# Mutating a minibinder against an anti-sigma factor antagonist

The starting design was a 90-residue minibinder that laid its third and fifth helices against a mostly helical patch of an anti-sigma factor antagonist from Nocardioidaceae.

Target sequence: MRQSTPVLIEIVPGEPVLLLGGDLDVRSTGELRAAVHDHIRRCGIDRVSPVIIDVSAVRSVDATALKVLAAASRQAQQYGVRVVLRGATPAVRRMLHLTHLIRLIEVEREAVPA

Starting binder: SSKYIKEVKENEELKDIMEYLEKKLKDDPERLEKFAEYLVDVIEYLKEIEDDPKLRKRIVELLKKYVKKNIDKDLMYIGEKIYEELEAEQ

This is the structural model for those sequences.
């Protein structure tokens, strides 16, 4: 039996990074939406772009949670803010591609040395 | 013809499903184009998992199954069904 893991939401000090973790599903959708919206709005006021949403600590995800991120990314573009997913796990990447949400959310490619 | 349709038909794993969709959706070119675009994105993902041929093959099988069963559903629904079956197998 799978145990539910509370959503983790943390703003990384000094960087335009929102760290997400735990289970991102219908049970955490409201909390996720509010946190992402507030972070993007703050970054828009401060003229920060891209805003990084770090999902490397996310344990599980469903399509509903990814739709929240996709909607937030689309709304951010209207304010001139680019949202980028960092640390997408194989499961997250699989969900994004299979649901075609990959077209709606920019995913950071692996780091490449300059 | 569509650049996406041509690209999918060049992929040996997905050519047959693209031809099926062309036949079934001949009267709905907008939806056909949406499927073609989706399948191009799936091809890019299959390249990302080229070192896992078992998973790659299974995804192609499930695409064929769920696309044929749900041709009138949105792509997100189809994708969720594929994902759920993959998760159940692990």
């Amino acid at each position: 039996m799978r145990q539910s893991t509370p959503v983790l939401i943390e703003i990384v000090p000094g960087e335009p990074v929102l760290l997400l973790g735990g289970d991102l599903d219908v049970r955490s959708t409201g909390e996720l939406r509010a946190a992402v919206h507030d972070h993007i709005r703050r970054c828009g006021i401060d003229r920060v772009s891209p805003v990084i949403i770090d999902v490397s600590a996310v344990r599980s995800v469903d399509a509903t949670a990814l739709k929240v991120l996709a909607a937030a990314s689309r709304q951010a573009q209207q304010y001139g803010v680019r949202v980028v997913l960092r640390g997408a796990t194989p499961a997250v990447r699989r969900m994004l591609h299979l649901t075609h949400l990959i077209r709606l959310i920019e995913v950071e490619r692996e780091a490449v040395p300059a | 013809s569509s650049k996406y349709i041509k690209e999918v038909k060049e992929n040996e794993e997905l050519k047959d499903i693209m031809e099926y969709l062309e036949k079934k959706l001949k009267d709905d070119p907008e939806r056909l184009e949406k499927f073609a675009e989706y399948l191009v994105d799936v091809i890019e993902y299959l390249k990302e998992i080229e070192d896992d041929p078992k998973l790659r093959k299974r995804i192609v099988e499930l695409l064929k199954k769920y696309v044929k069963k749900n041709i009138d559903k949105d792509l997100m629904y189809i994708g969720e069904k594929i994902y759920e079956e993959l998760e159940a197998e692990q």

From binder helix 3, E37 and D41 paired with target R103, Y38 lay against target L98 and H100, and Y45 against target R94 and H97. Helix 5 reached from target A63 and K67 across to R94, M95 and L98. None of these binders was made or assayed, so all structures and binding effects are predictions. Each design was built on the best one so far, the incumbent, and compared with it.

## I to A at position 59

Binder I59, in helix 4, only grazed target L98. With alanine there, the design scored below the incumbent. A59 made no lasting target contact and binder L75 eased off target H100, so the isoleucine may have supported the interface helices from behind.

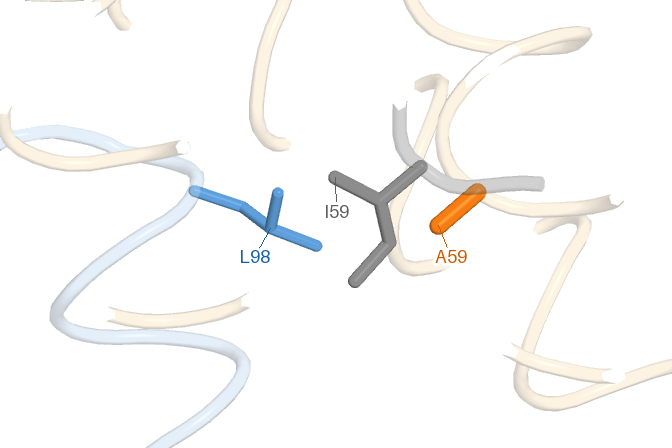
I to A at position 59 near target L98, with the old side chain gray, the new one orange and target residues blue. Dashes in these pictures mark polar contacts in a single prediction; the text counts only contacts that most of the models share.

## E to K at position 80

Binder E80 rested against target A63. Lysine was expected to enhance affinity, and this design became the incumbent. K80 merely brushed target A63 and T99, so the contacts did not explain the gain.

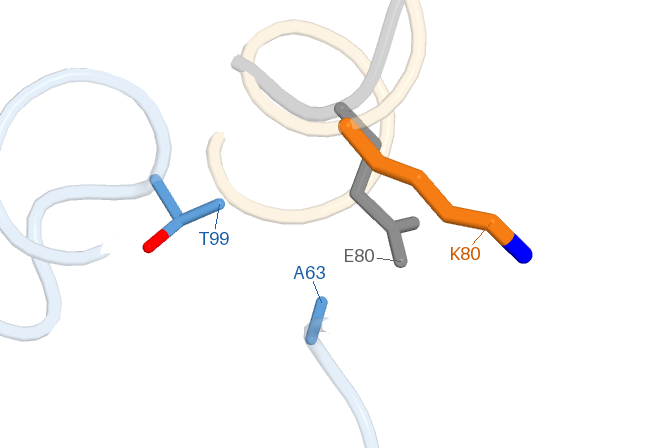
E to K at position 80, with target A63 and T99.

## D to E at position 41 and L to R at position 75

Binder D41 hydrogen-bonded to target H100 and paired with R103, while binder L75 skimmed target L98, T99 and H100. Together the mutations were predicted to be damaging. E41 kept the salt bridge but moved its hydrogen bond to target H97, and R75 hardly reached the target. The longer acid may have fitted less well, or the arginine may have disliked this basic surface.

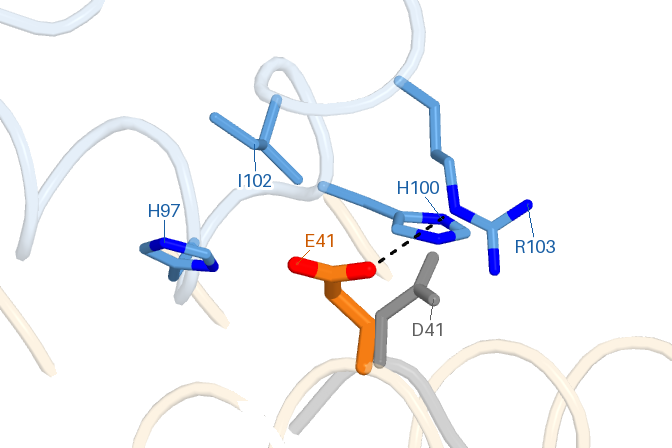
D to E at position 41, with target H97, H100, I102 and R103.

## Y to L at position 45 and L to Y at position 75

Binder Y45 lay on target R94 and H97, and L75 lightly touched target L98, T99 and H100. The swap scored far below the incumbent. L45 kept both partners and added target L98, and Y75 met target H100, but binder Y83 came away from target R94 and L98. That disturbance may have been the cost, though neither mutation could be blamed alone.

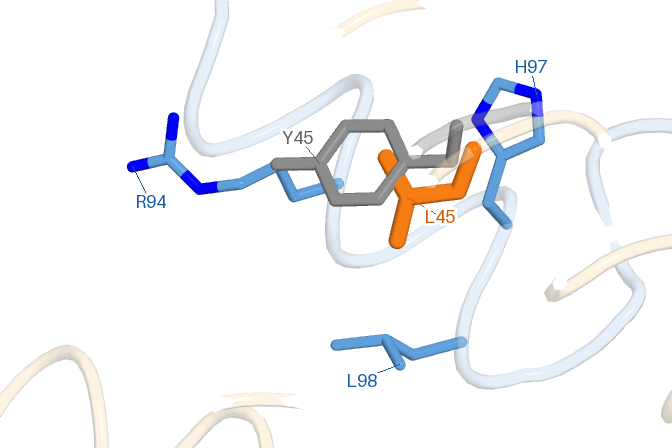
Y to L at position 45, with target R94, H97 and L98.

## L to D at position 75

Binder L75, still at the fringe of target L98, T99 and H100, was now changed alone. Aspartate was predicted to be tolerated, and the incumbent stayed. D75 hydrogen-bonded to target H100, perhaps only repaying the cost of taking a carboxylate partly out of water.

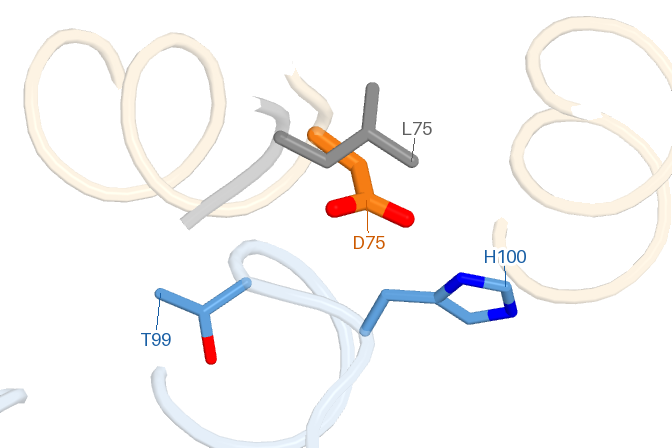
L to D at position 75, with target T99 and H100.

## E to G at position 48 and M to Y at position 76

Binder E48 formed a salt bridge with target R93, and M76 sat among target A63, K67, T99 and L101. The pair was predicted to be advantageous, and both were carried forward. G48 gave up the bridge, while Y76 kept the methionine's neighbours and hydrogen-bonded to the backbone of target A63 and T64. A better fit at 76 could have contributed, but the two effects were not separated.

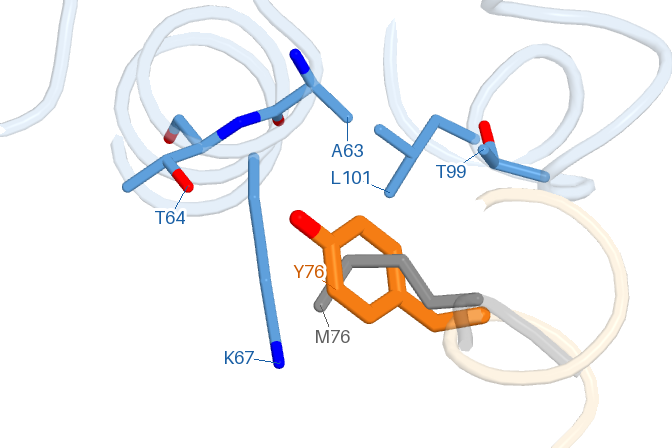
M to Y at position 76, with target A63, T64, K67, T99 and L101.

## L to P at position 75

In the new incumbent, binder L75 leaned on target H100. Proline scored about level and was not kept. P75 only skirted target L98, T99 and H100, suggesting that the leucine's packing was worth little.

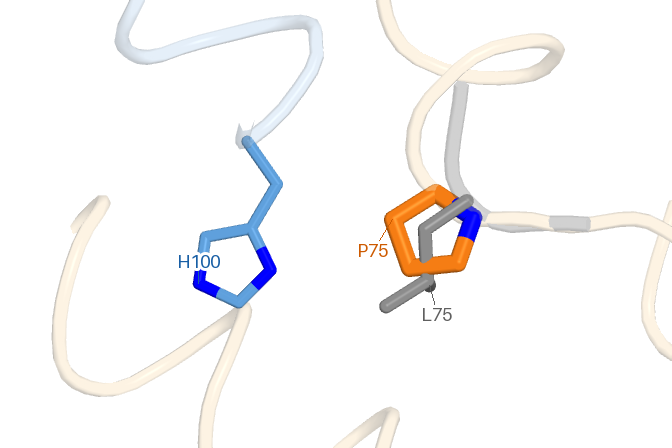
L to P at position 75, with target H100.

## E to N at position 37 and Y to E at position 38

Binder E37 touched target H100 and paired with R103; Y38 covered target L98 and H100 and hydrogen-bonded to the L98 backbone. This design was expected to reduce affinity sharply. N37 hydrogen-bonded to target R103, but E38 kept only target H100, and binder Y83 also left L98. Uncovering that leucine was a plausible cause, although the salt bridge disappeared too.

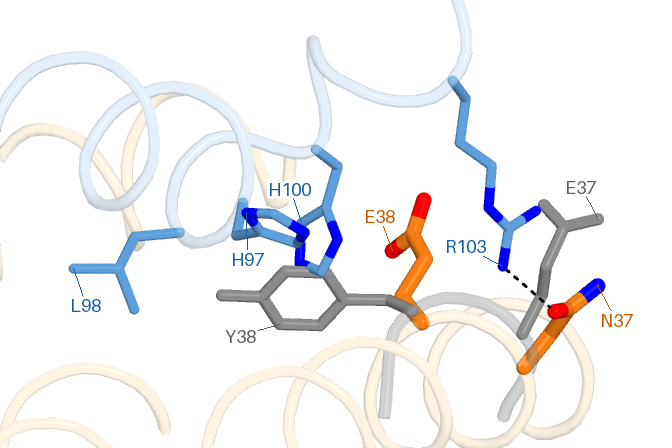
Y to E at position 38 and E to N at position 37, with target H97, L98, H100 and R103.

## Y to W at position 76

Binder Y76 nestled among target A63, K67, T99 and L101, bonding to the backbone of A63 and T64. The tryptophan design scored above the incumbent and replaced it. W76 kept all of these contacts except the T64 bond, so the broader ring probably offered more in packing than that bond had supplied.

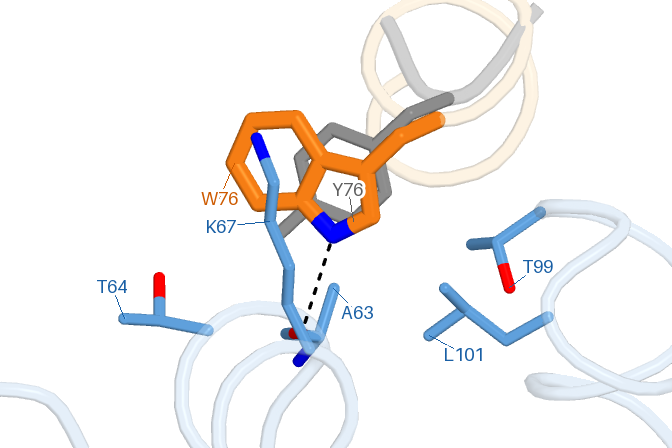
Y to W at position 76, with target A63, T64, K67, T99 and L101.

## I to V at position 82 and Y to E at position 83

Binder I82 and Y83 both pressed on target L98, and Y83 also on M95. The double mutation was expected to reduce affinity. V82 scarcely reached L98, and E83 left it, keeping M95 and pairing with target R94. The new salt bridge apparently could not make up for the lost hydrophobic cover.

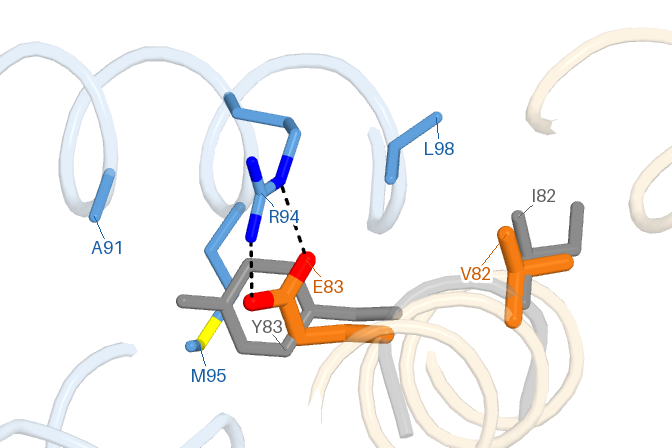
Y to E at position 83 and I to V at position 82, with target A91, R94, M95 and L98.

## E to L at position 37

Binder E37 lay along target H100 and R103, forming a salt bridge with the latter. Leucine was predicted to be neutral and was not adopted. It still touched both residues, so the charge seemed dispensable, perhaps because binder D41 also paired with R103.

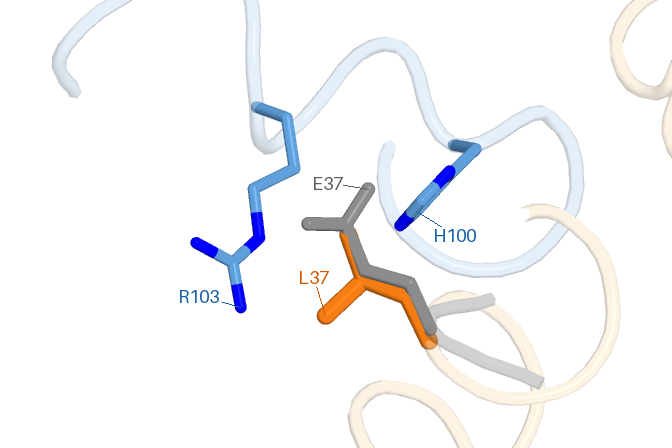
E to L at position 37, with target H100 and R103.

## W to E at position 76

Binder W76 spanned target A63, K67, T99 and L101. Glutamate there scored below the incumbent. E76 formed a salt bridge with K67 but abandoned the other partners, again suggesting that this site rewarded broad packing.

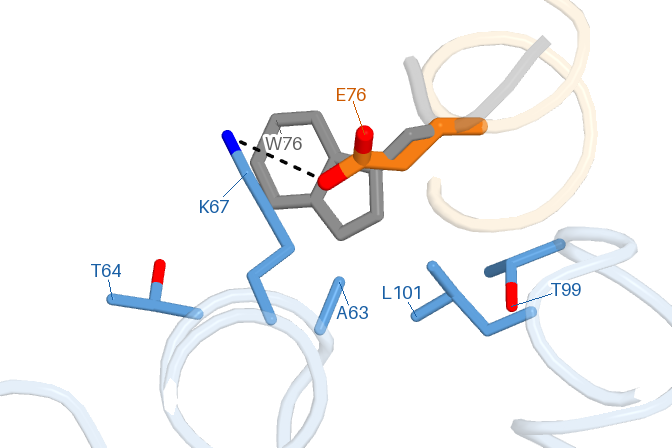
W to E at position 76, with target A63, T64, K67, T99 and L101.

## L to V at position 86

Binder L86 made only glancing contact with target R94. Valine was predicted to be tolerated, without displacing the incumbent. V86 was just as peripheral, so there was probably little to lose.

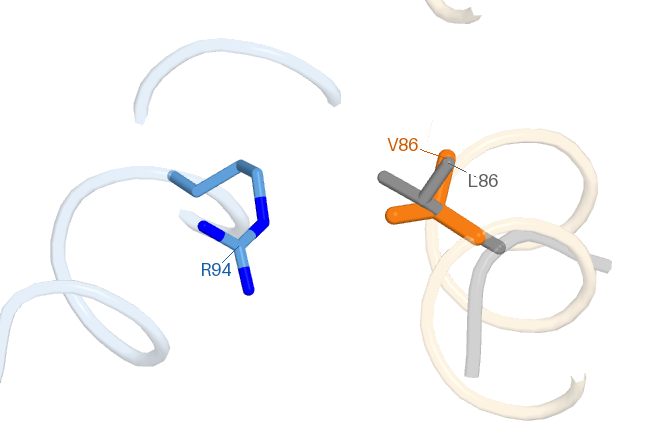
L to V at position 86, with target R94.

## L to I at position 75

Binder L75 rested on target H100. The isoleucine design scored about the same as the incumbent, which stood. I75 sat loosely by target L98, T99 and H100, consistent with a permissive rim position.

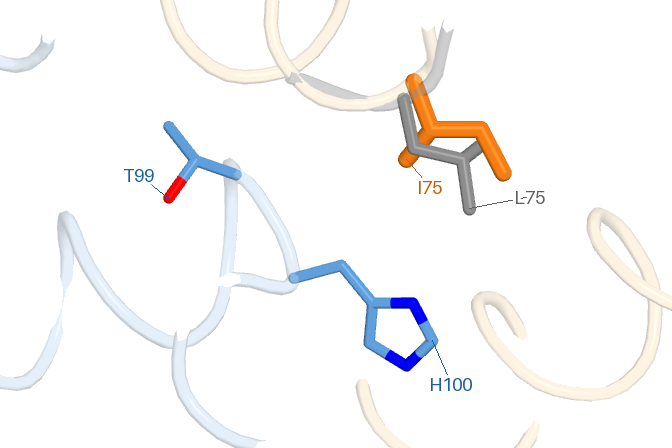
L to I at position 75, with target T99 and H100.

## Y to R at position 45

The ring of binder Y45 lay against target R94 and H97. Arginine was predicted to be severely damaging. R45 found no stable partner, the binder shifted, and its D41 stopped packing against target H100. Repulsion from target R93 and R94 may have compounded the loss of the ring.

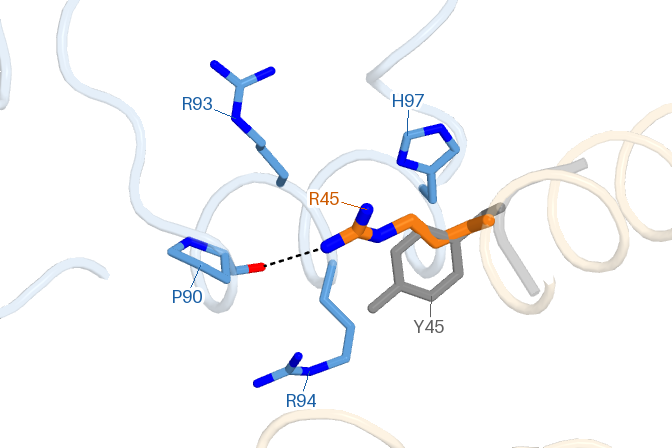
Y to R at position 45, with target P90, R93, R94 and H97.

## Y to D at position 45 and L to D at position 86

Binder Y45 contacted target R94 and H97, while L86 just reached R94. With two aspartates, the design scored far below the incumbent. It could not be placed reliably on the target, leaving no contacts to interpret. Short acids may have been poor substitutes for packing, even near an arginine, and aspartate also tends to weaken helices.

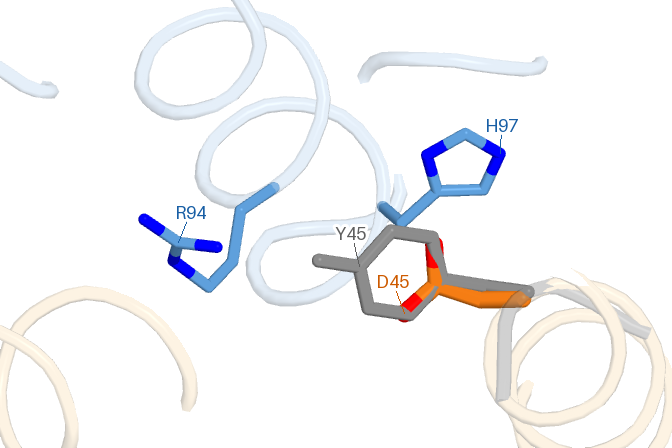
Y to D at position 45, overlaid on the earlier design's pose, with target R94 and H97.

## Y to Q at position 83

Binder Y83 covered target M95 and L98. Glutamine was expected to reduce affinity greatly. Q83 kept M95 and hydrogen-bonded to target R94 but, like the earlier glutamate, lost L98. The ring's hydrophobic surface was probably what counted.

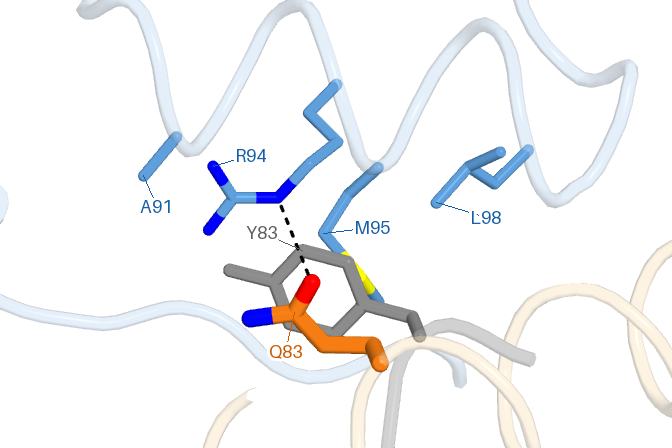
Y to Q at position 83, with target A91, R94, M95 and L98.

## G to L at position 79

Binder G79 faced target L98 and T99 with minimal contact. Leucine was predicted to be highly damaging. No trustworthy binding arrangement emerged; most likely helix 5 passed too close to the target here to admit a bulky side chain.

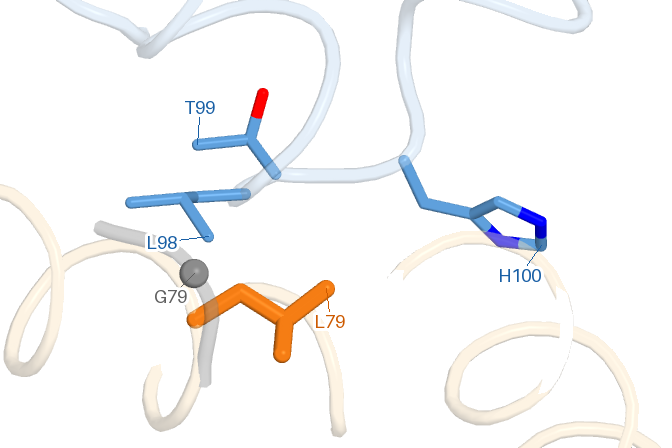
G to L at position 79, with target L98, T99 and H100.

## G to D at position 79

The same binder glycine, beside target L98 and T99, was changed to aspartate. This design scored far below the incumbent, and its placement was also uncertain. That both an oily and a charged side chain fared badly pointed to lack of room.

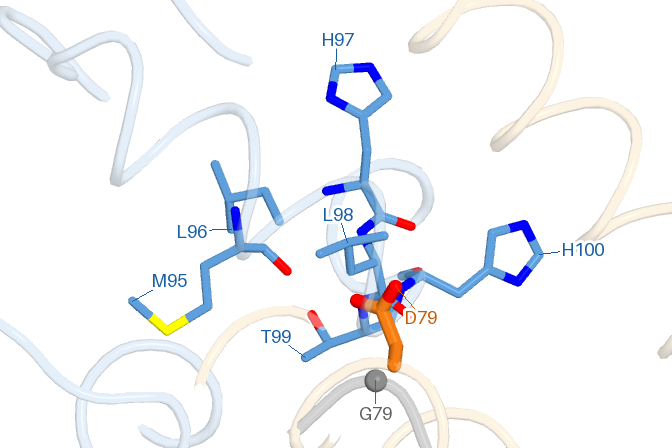
G to D at position 79, overlaid on the earlier design's pose, with target M95 through H100.

## The resulting design

The best design carried E to G at position 48, M to W at position 76 (by way of Y) and E to K at position 80. It scored far above the start, and its interface was predicted with confidence.

Final binder: SSKYIKEVKENEELKDIMEYLEKKLKDDPERLEKFAEYLVDVIEYLKGIEDDPKLRKRIVELLKKYVKKNIDKDLWYIGKKIYEELEAEQ

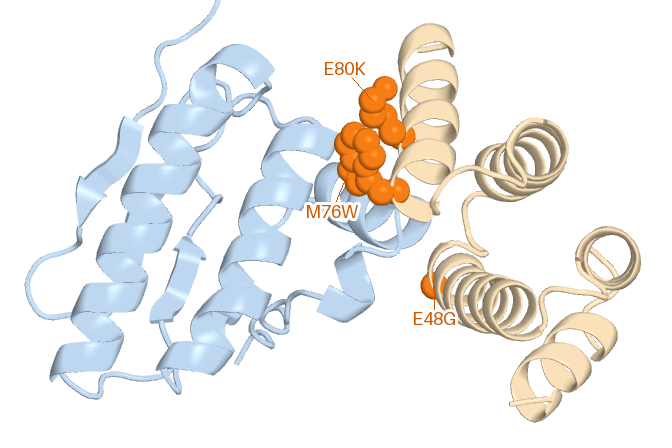
The final complex, with the target pale blue, the binder pale orange and side chains that differ from the start as orange spheres.

## What this target wants from a binder

The predictions favored hydrophobic cover for target L98, supplied by binder Y38, I82 and Y83, with the evidence cleanest for Y83. They also favored a large aromatic at binder position 76, against target A63, K67, T99 and L101, tyrosine at 45 against target R94 and H97, and glycine at 79. Lysine was preferred to glutamate at 80, for unclear reasons. Binder D41 linked target H100 and R103, though it was never mutated alone, while positions 37, 75 and 86 accepted the single mutations tried.

The predictions argued against adding a side chain at 79, putting arginine at 45, or trading interface rings for polar or charged residues. Although this target patch is rich in basic side chains, a new salt bridge or hydrogen bond never made up for a lost aromatic.